# Designing an antibody against a Streptomyces SUKH-3 protein

This site on a SUKH-3 domain-containing protein from Streptomyces poses a mixed chemical problem. Its loops expose acidic side chains and backbone groups, while the neighbouring strands interleave hydrophobic and polar residues. A binder must cover the nonpolar patches without leaving buried polar groups unpaired. All structures and outcomes here are computed predictions that have not been verified by measurement.

Target sequence: MLVPPPGPFDAAVRFITTYGLLNLTHPSDPESKLITNPTGGYEGDFGEIADLSRELGKRLFRIGYDLPDAGIFVVAEDGEFYCIHHAGVHYLGSDEFEFFGNWVKGDMQSV

Starting antibody Fv: VH: QVQLQESGPGLVKPSETLSLTCTVSGGSITRPSYYWTWIRQSPGKGLEWIGHIHYSGSTNYNPSLKSRLTISIDTSKTQFSLKLSSVTAADTAIYYCVRQALPIGLDIWGQGTMVTVSS VL: DIQMTQSPSSLSASVGDRVTITCQASQDVGGYLNWYQQKPGKAPKLLIYDIVMLETGVPSRFSGSGSGTDFTFTISSLQPEDIATYFCQHNYDKSWAFGGGTKVEIK

Here is the predicted structure of the unmutated complex.
Amino acid sequence: MLVPPPGPFDAAVRFITTYGLLNLTHPSDPESKLITNPTGGYEGDFGEIADLSRELGKRLFRIGYDLPDAGIFVVAEDGEFYCIHHAGVHYLGSDEFEFFGNWVKGDMQSV
Amino acid sequence: QVQLQESGPGLVKPSETLSLTCTVSGGSITRPSYYWTWIRQSPGKGLEWIGHIHYSGSTNYNPSLKSRLTISIDTSKTQFSLKLSSVTAADTAIYYCVRQALPIGLDIWGQGTMVTVSS
Amino acid sequence: DIQMTQSPSSLSASVGDRVTITCQASQDVGGYLNWYQQKPGKAPKLLIYDIVMLETGVPSRFSGSGSGTDFTFTISSLQPEDIATYFCQHNYDKSWAFGGGTKVEIK
């Protein structure tokens, strides 16, 4: 008997219902884009997300990815935002305004 | 804006090597998501993926062409190239150089260059 | 290798008509399904990626849908400038393939 997977937690639902399925071009770099598609992303990123979830002890939900730096963006159940990148994991803020602001400014804290 | 421009001979003799260069201008060639791609389109066929190269040097080639194919990148010149050896009339096509921005797709195309294989 | 079967191979419709093109993959493509437009004498242009996402500058009359192996491309209200050949394409698992194309004409 299969148990259905749990639905996304509140922070993920709020983000995706407000900002889902957008293609956002960076204001200072036309090559830089943020794609808020929770069902799109890089091959293998679910494994990367699962690893981070174990490390943080929090449920994570994929909210999108960026170009051209191949970042994977997630929100945690507590509303915190992270980027998983081949060079490391970065914290991007505690709400969506900090998340977008830090993406625009390039302000990221290594985790 | 980023532009891609194919260059190379438009006529190649059978059994010789087809050689094309793509010059990338107005943008970076060394970004993790970008795969520098060759696509061709023949009059009687649709679009055919040939192969691509990442700035790290990593390549993927169409298995049907792999034994005759070399794709190279020169990051200092912002160029990448195609060499296809032992050509026949079946290699006559319009050749495009294209930027692939994984995971999305082939987002920037050159204008295409016609290559004819003929005696 | 994953084969892409696109239908119809051609169609003719009136301005304002809803146009639907289908594409079927021989295997699940993991959501990595794109649509391209090629006007005569021009290079193809990316319209839709991730099955449903519009590329920048693409009019909202274009849309994509589907999952797994079955995909649909729709023009909600055909315009004269939409005369072109449309291609589906997957880029899953280091394999890339195009559909055979659908030529769209105005009656």

H: and L: mark the binder's heavy and light chains, and residues without a prefix belong to the target. Numbering is sequential along each chain, not by an antibody scheme. The starting design is the initial running best.

## H:L102G and L:M53I

With H:L102G and L:M53I, predicted binding holds steady, and the running best stays. In CDR-H3, glycine gives up the backbone hydrogen bond from H:L102 to Y42. In CDR-L2, isoleucine keeps the methionine's contact with N37 but no longer reaches L21. New contacts from H:S33 to L67 and H:I104 to I35 may offset these losses.

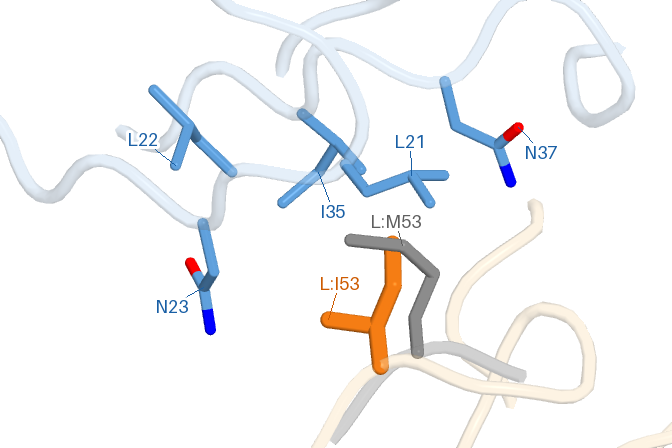
L:M53I near target L21, N23 and N37, with the old side chain gray, the new one orange and the target's residues blue. The close-ups each come from a single predicted structure, whose polar contacts are dashed; the text follows the consensus of the predictions, so the two can differ.

## L:Y49F and L:T56I

Against the running best, L:Y49F with L:T56I is predicted to be better, and both swaps carry forward. Framework residue L:49 loses its hydroxyl and its hydrogen bond to N23, but its ring still rests against I35. In CDR-L2, isoleucine meets N23, which threonine only grazes. The backbone of L:L54 now bonds to N23 and L:E55 forms a salt bridge with K33, suggesting a better-seated loop.

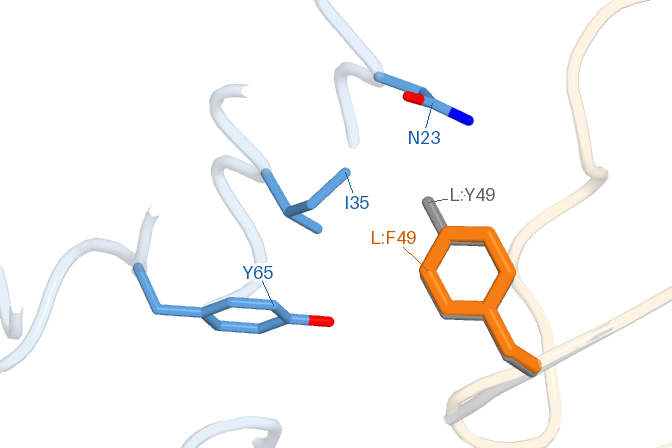
L:Y49F with target N23, I35 and Y65.

## H:R31F, H:L102M and L:Y32R

The modelled verdict on H:R31F, H:L102M and L:Y32R is weaker binding. In CDR-H1, phenylalanine still touches P68 but cannot replace the arginine's salt bridge to D69. H:M102 makes no lasting contact. In CDR-L1, arginine keeps a hydrogen bond to the G41 backbone but loses the tyrosine's bond to the E43 backbone and its packing against both residues. Any of these losses could contribute.

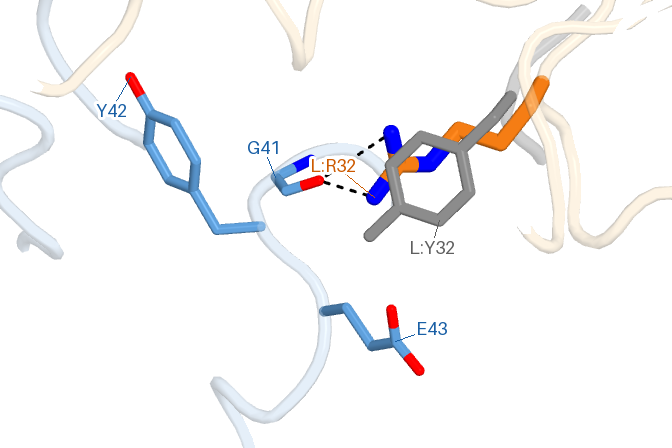
L:Y32R with target G41, Y42 and E43.

## H:R31T and H:I104E

H:R31T with H:I104E is predicted to be strongly unfavorable. Threonine forfeits the D69 salt bridge, and nearby H:S33 loses hydrogen bonds to Y42 and P68. In CDR-H3, glutamate gains a salt bridge to K33 and still touches L67, but a charge beside that leucine probably suits the spot less well than isoleucine.

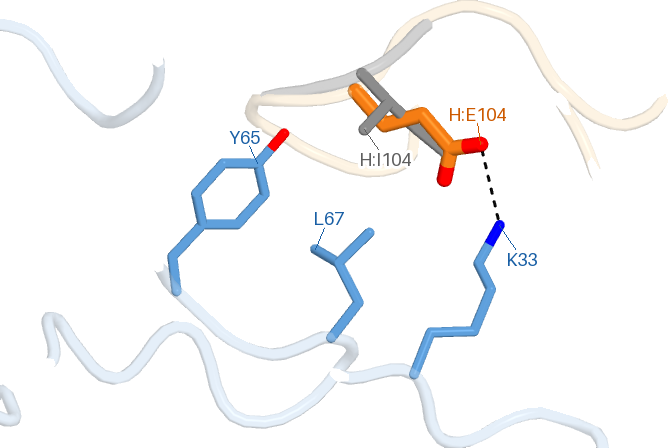
H:I104E with target K33, Y65 and L67.

## H:R31G and L:E55L

With H:R31G and L:E55L, predicted binding drops sharply, and the model cannot place the antibody reliably. The swaps remove the charged partners of D69 and K33, the latter in CDR-L2. Losing those salt bridges is a plausible cause, though no new contacts can be read.

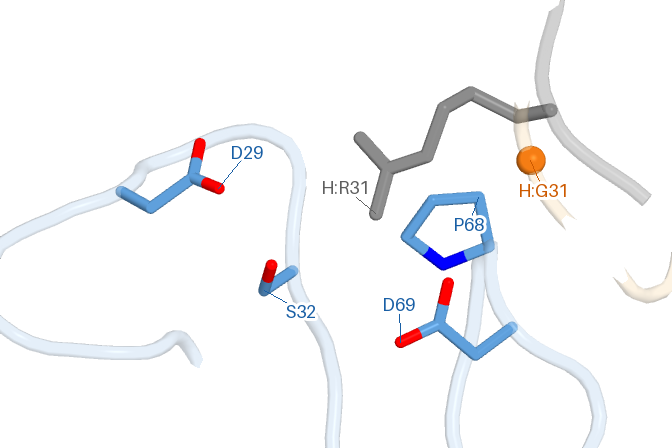
H:R31G with target D29, S32, P68 and D69.

## H:R31H, H:S33G and L:D93E

Compared with the running best, H:R31H, H:S33G and L:D93E give worse computed binding. Histidine touches P68 without bridging to D69. Glycine keeps the backbone-to-backbone bond with P68 but lacks the hydroxyl that links CDR-H1 to Y42 and the P68 backbone. In CDR-L3, glutamate preserves the backbone bond to E43, so the heavy-chain losses seem the likelier cause.

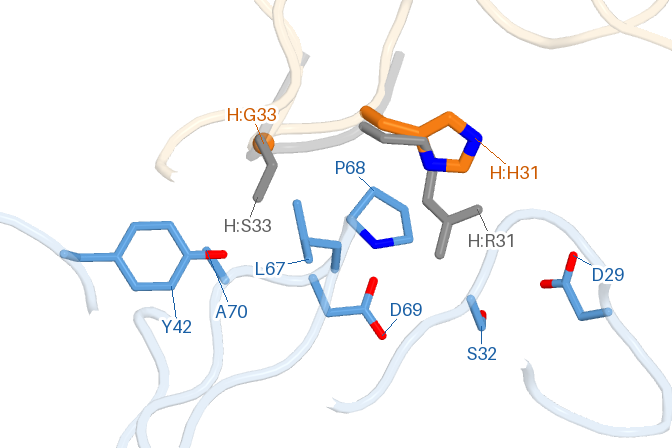
H:S33G and H:R31H with target Y42, P68, D69 and A70.

## H:L102I, L:I56D and L:Y92F

The predicted verdict on H:L102I, L:I56D and L:Y92F is steady binding, so none is kept. H:I102 loses the backbone bond to Y42. Aspartate trades contact with N23 for a hydrogen bond to T25 and a salt bridge to K33. In CDR-L3, phenylalanine lies against E43 as tyrosine does, suggesting that this hydroxyl is dispensable.

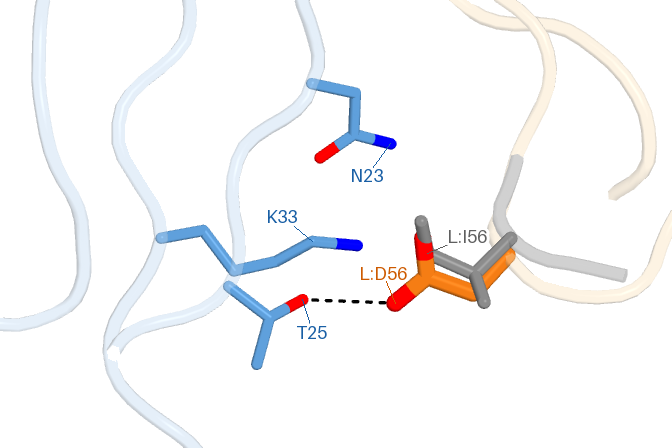
L:I56D with target N23, T25 and K33.

## H:Y34F and H:P103R

H:Y34F with H:P103R is highly unfavorable in the model, which finds no dependable binding arrangement. Phenylalanine lacks the hydroxyl through which H:Y34 in CDR-H1 bonds to E31. In CDR-H3, a long, charged arginine replaces a compact proline nestled against G41, Y42 and Y65. Either change could unseat the antibody.

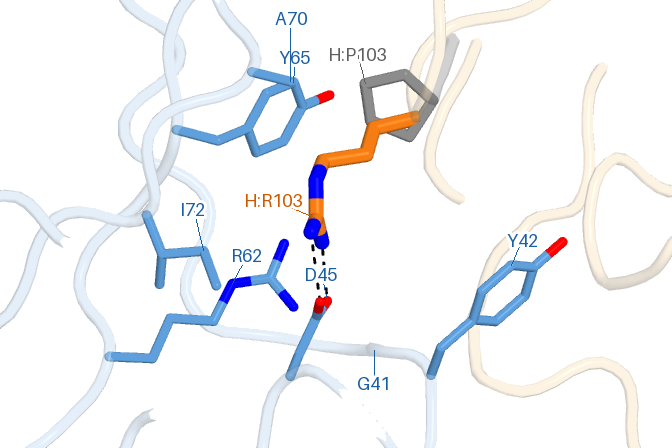
H:P103R with target G41, Y42, D45 and Y65.

## L:I56T and L:D93N

With L:I56T and L:D93N, predicted binding rises, and this mutant becomes the running best. The restored threonine now hydrogen-bonds to N23 and K33, where isoleucine offers only nonpolar contact. Asparagine keeps the backbone bond to E43 while removing a negative charge beside that glutamate. Better polar pairing and less repulsion may both help.

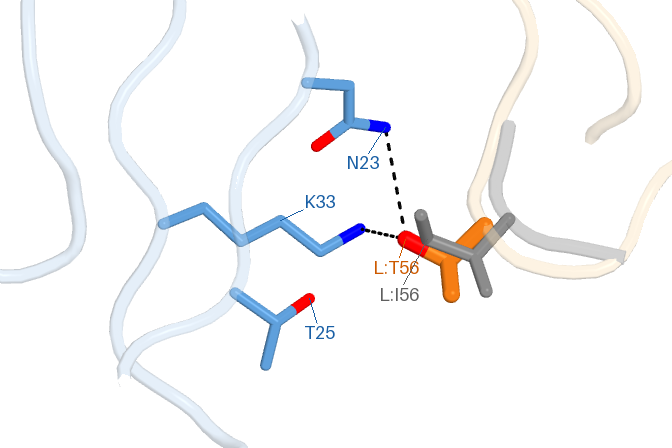
L:I56T with target N23, T25 and K33.

## H:Y34R and L:Y32K

Against the running best, H:Y34R with L:Y32K is predicted to be far worse. Arginine turns the hydrogen bond to E31 into a salt bridge, but the bridge from H:R31 to D69 disappears. Lysine retains only the bond to the G41 backbone. Positive charge seems a poor substitute for these rings, even facing acidic loops.

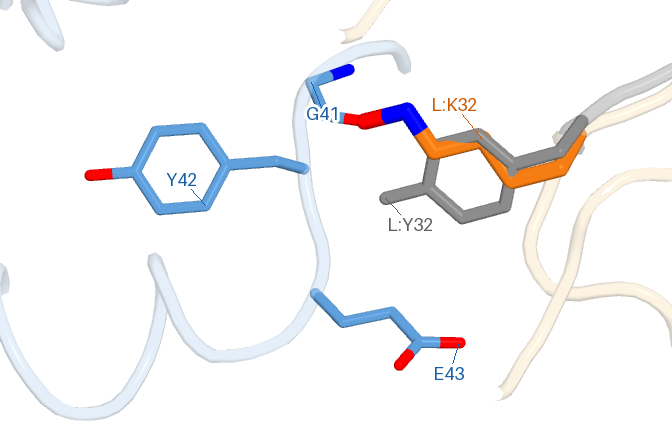
L:Y32K with target G41, Y42 and E43.

## L:G30N and L:D50E

The computed verdict on L:G30N and L:D50E is little change, and the running best stands. Position L:30 in CDR-L1 makes no stable contact with either side chain. In CDR-L2, glutamate keeps the aspartate's hydrogen bonds to N37 and Y65 and also reaches G40 and the G41 backbone. The extra contacts bring no evident gain.

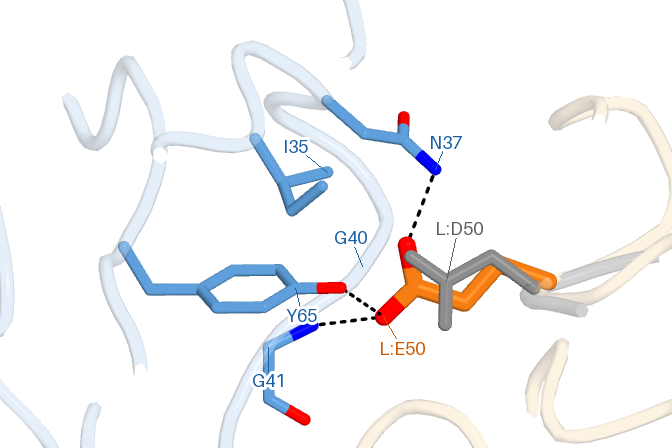
L:D50E with target N37, G40, G41 and Y65.

## H:L102G, L:G30N and L:W96S

H:L102G, L:G30N and L:W96S together are predicted to be favorable, and all carry forward. Glycine again loses the backbone bond to Y42, while H:S33 gains contact with L67. Neither L:30 nor L:96, in CDR-L3, holds the target before or after, so the contacts do not explain the gain. Only L:W96S is new to the series, but it is not tested alone.

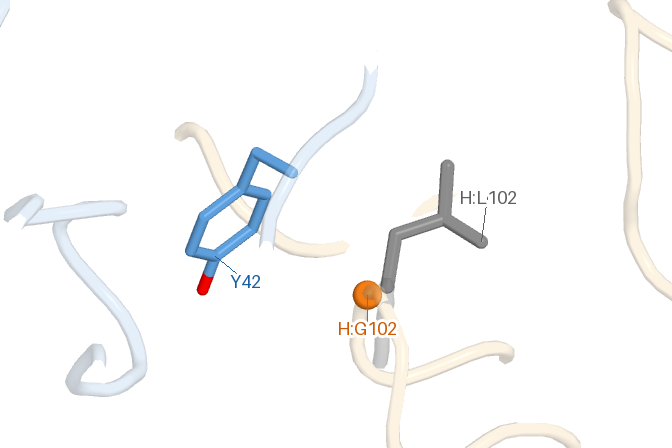
H:L102G with target Y42.

## H:P103I, L:T56S and L:Y92N

With H:P103I, L:T56S and L:Y92N, modelled binding falls steeply, and the antibody's placement becomes uncertain. Isoleucine replaces the rigid proline beside G41, Y42 and Y65, and asparagine removes the ring lying against E43. Serine retains a hydroxyl that could serve N23 and K33, making it the least likely culprit.

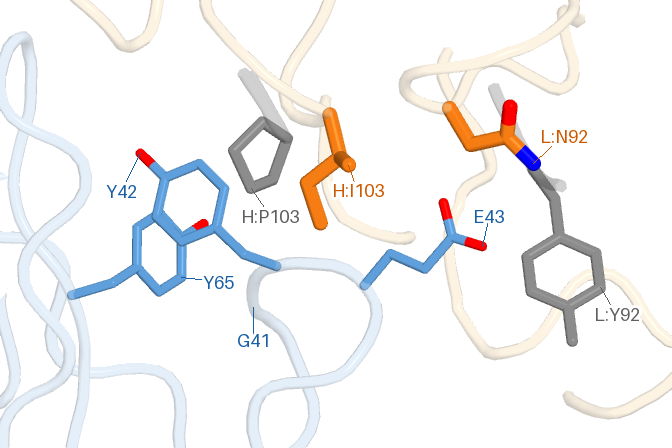
H:P103I and L:Y92N with target G41, Y42, E43 and Y65.

## H:P32M and H:Y34L

Relative to the running best, H:P32M with H:Y34L is predicted to be much worse. Methionine keeps the proline's contacts with D69 and H86, while leucine touches P68 but cannot bond to E31. Between them, H:S33 loses its hydrogen bonds to Y42 and the A70 backbone, suggesting that CDR-H1 has shifted.

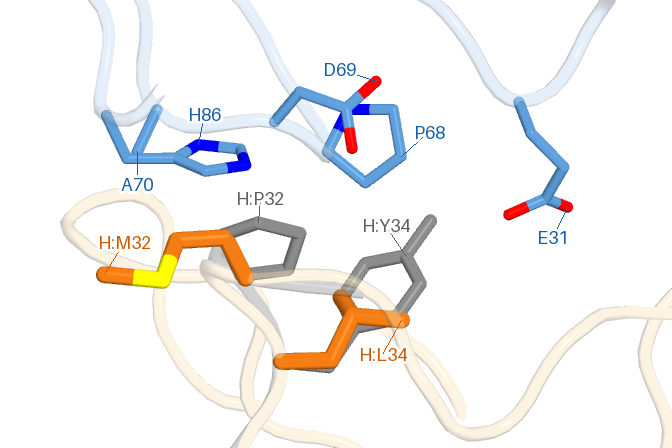
H:P32M and H:Y34L with target E31, P68, D69 and H86.

## H:S33P, H:R99K and L:Y32V

The modelled verdict on H:S33P, H:R99K and L:Y32V is greatly weakened binding. Proline, with neither a hydroxyl nor a backbone NH, touches Y42 and P68 but loses all the serine's hydrogen bonds. In CDR-H3, lysine fails to keep the arginine's salt bridge to E31, and H:R31 pairs with E31 instead of D69. Valine loses hold of G41 and E43.

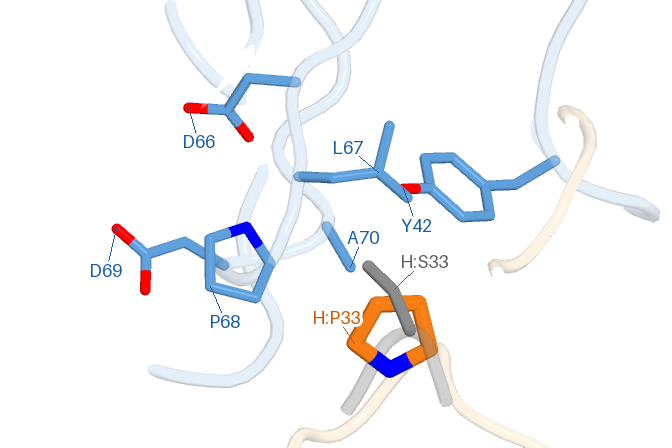
H:S33P with target Y42, L67, P68 and A70.

## H:A101Y and L:Y32Q

H:A101Y with L:Y32Q is predicted to be very unfavorable. In CDR-H3, where alanine only brushes L67, tyrosine meets K33, L67 and P68 and bonds to the E31 backbone. However, H:S33 loses L67 and A70, possibly through crowding. Glutamine keeps only the G41 backbone bond, leaving that loop without its aromatic cover.

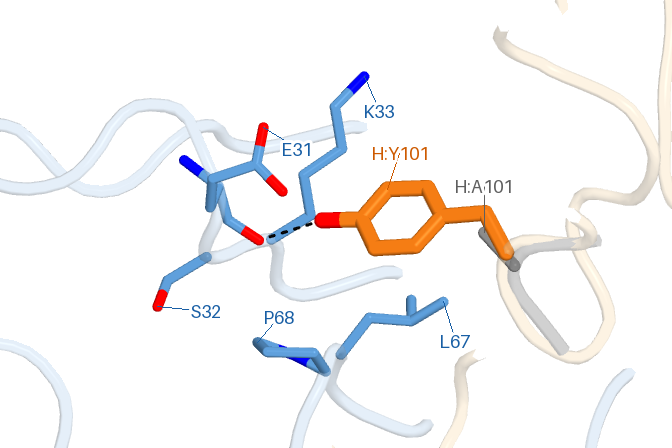
H:A101Y with target E31, K33, L67 and P68.

## H:S33T, L:Y32N and L:F49L

With H:S33T, L:Y32N and L:F49L, predicted binding drops markedly. Threonine adds nonpolar contact but loses the serine's side-chain hydrogen bonds, perhaps because its methyl group misaligns the hydroxyl. Asparagine scarcely reaches G41, and leucine only skims I35. Both appear too small to replace the rings.

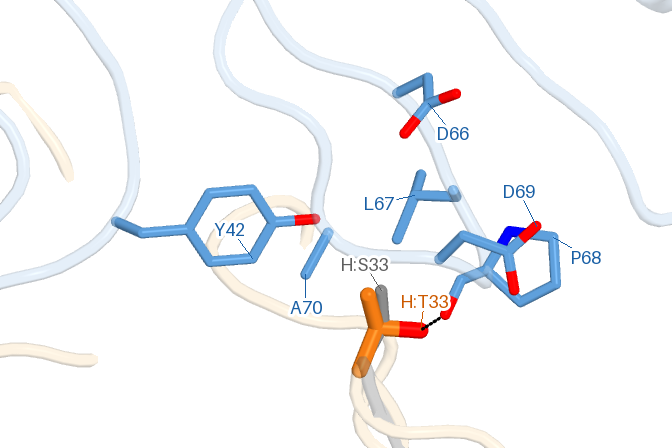
H:S33T with target Y42, L67, P68 and A70.

## The overall best design

The best design carries H:L102G, L:G30N, L:Y49F, L:D93N and L:W96S, with L:56 back at threonine. It is predicted to bind far better than the start, with a confidently modelled interface.

Final sequence: VH: QVQLQESGPGLVKPSETLSLTCTVSGGSITRPSYYWTWIRQSPGKGLEWIGHIHYSGSTNYNPSLKSRLTISIDTSKTQFSLKLSSVTAADTAIYYCVRQAGPIGLDIWGQGTMVTVSS VL: DIQMTQSPSSLSASVGDRVTITCQASQDVNGYLNWYQQKPGKAPKLLIFDIVMLETGVPSRFSGSGSGTDFTFTISSLQPEDIATYFCQHNYNKSSAFGGGTKVEIK

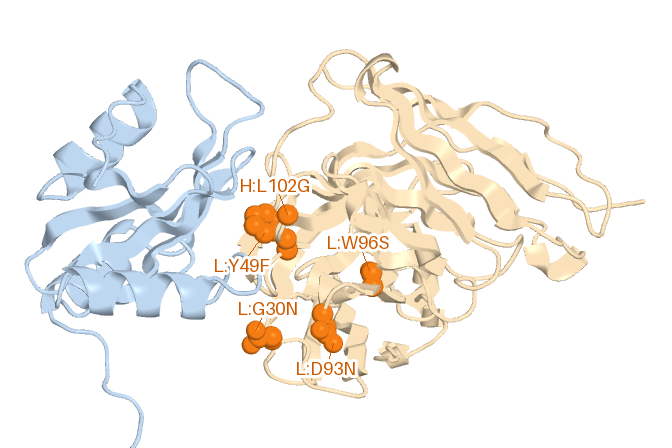
The whole final complex, with the target pale blue, the binder pale orange and side chains that differ from the start as orange spheres.

## What this target wants from a binder

Because every mutant combines swaps, preferences at single positions are inferences. Around the P68 loop, the predictions favor an intact CDR-H1: arginine at H:31 for D69, proline at H:32, and serine at H:33 to bond with Y42 and the target backbone. H:Y34 and H:R99 supply a hydroxyl and a positive charge for E31. In CDR-H3, they favor compact H:P103 against G41, Y42 and Y65, and hydrophobic H:I104 against I35 and L67.

On the light chain, the predictions favor tyrosine at L:32 over G41 and E43, aromatic rings at L:49 and L:92, and neutral asparagine at L:93. CDR-L2 meets the strands with an acid at L:50 for N37 and Y65, glutamate at L:55 for K33, and threonine at L:56 for N23 and K33. Position H:102 appears tolerant and can do without a side chain.

The predictions argue against replacing H:R31, H:S33, H:Y34, H:P103 or L:Y32, since every mutant that does so fares worse. They also discourage trading a well-fitted ring or hydrophobic side chain for a charge, even one that forms a new salt bridge.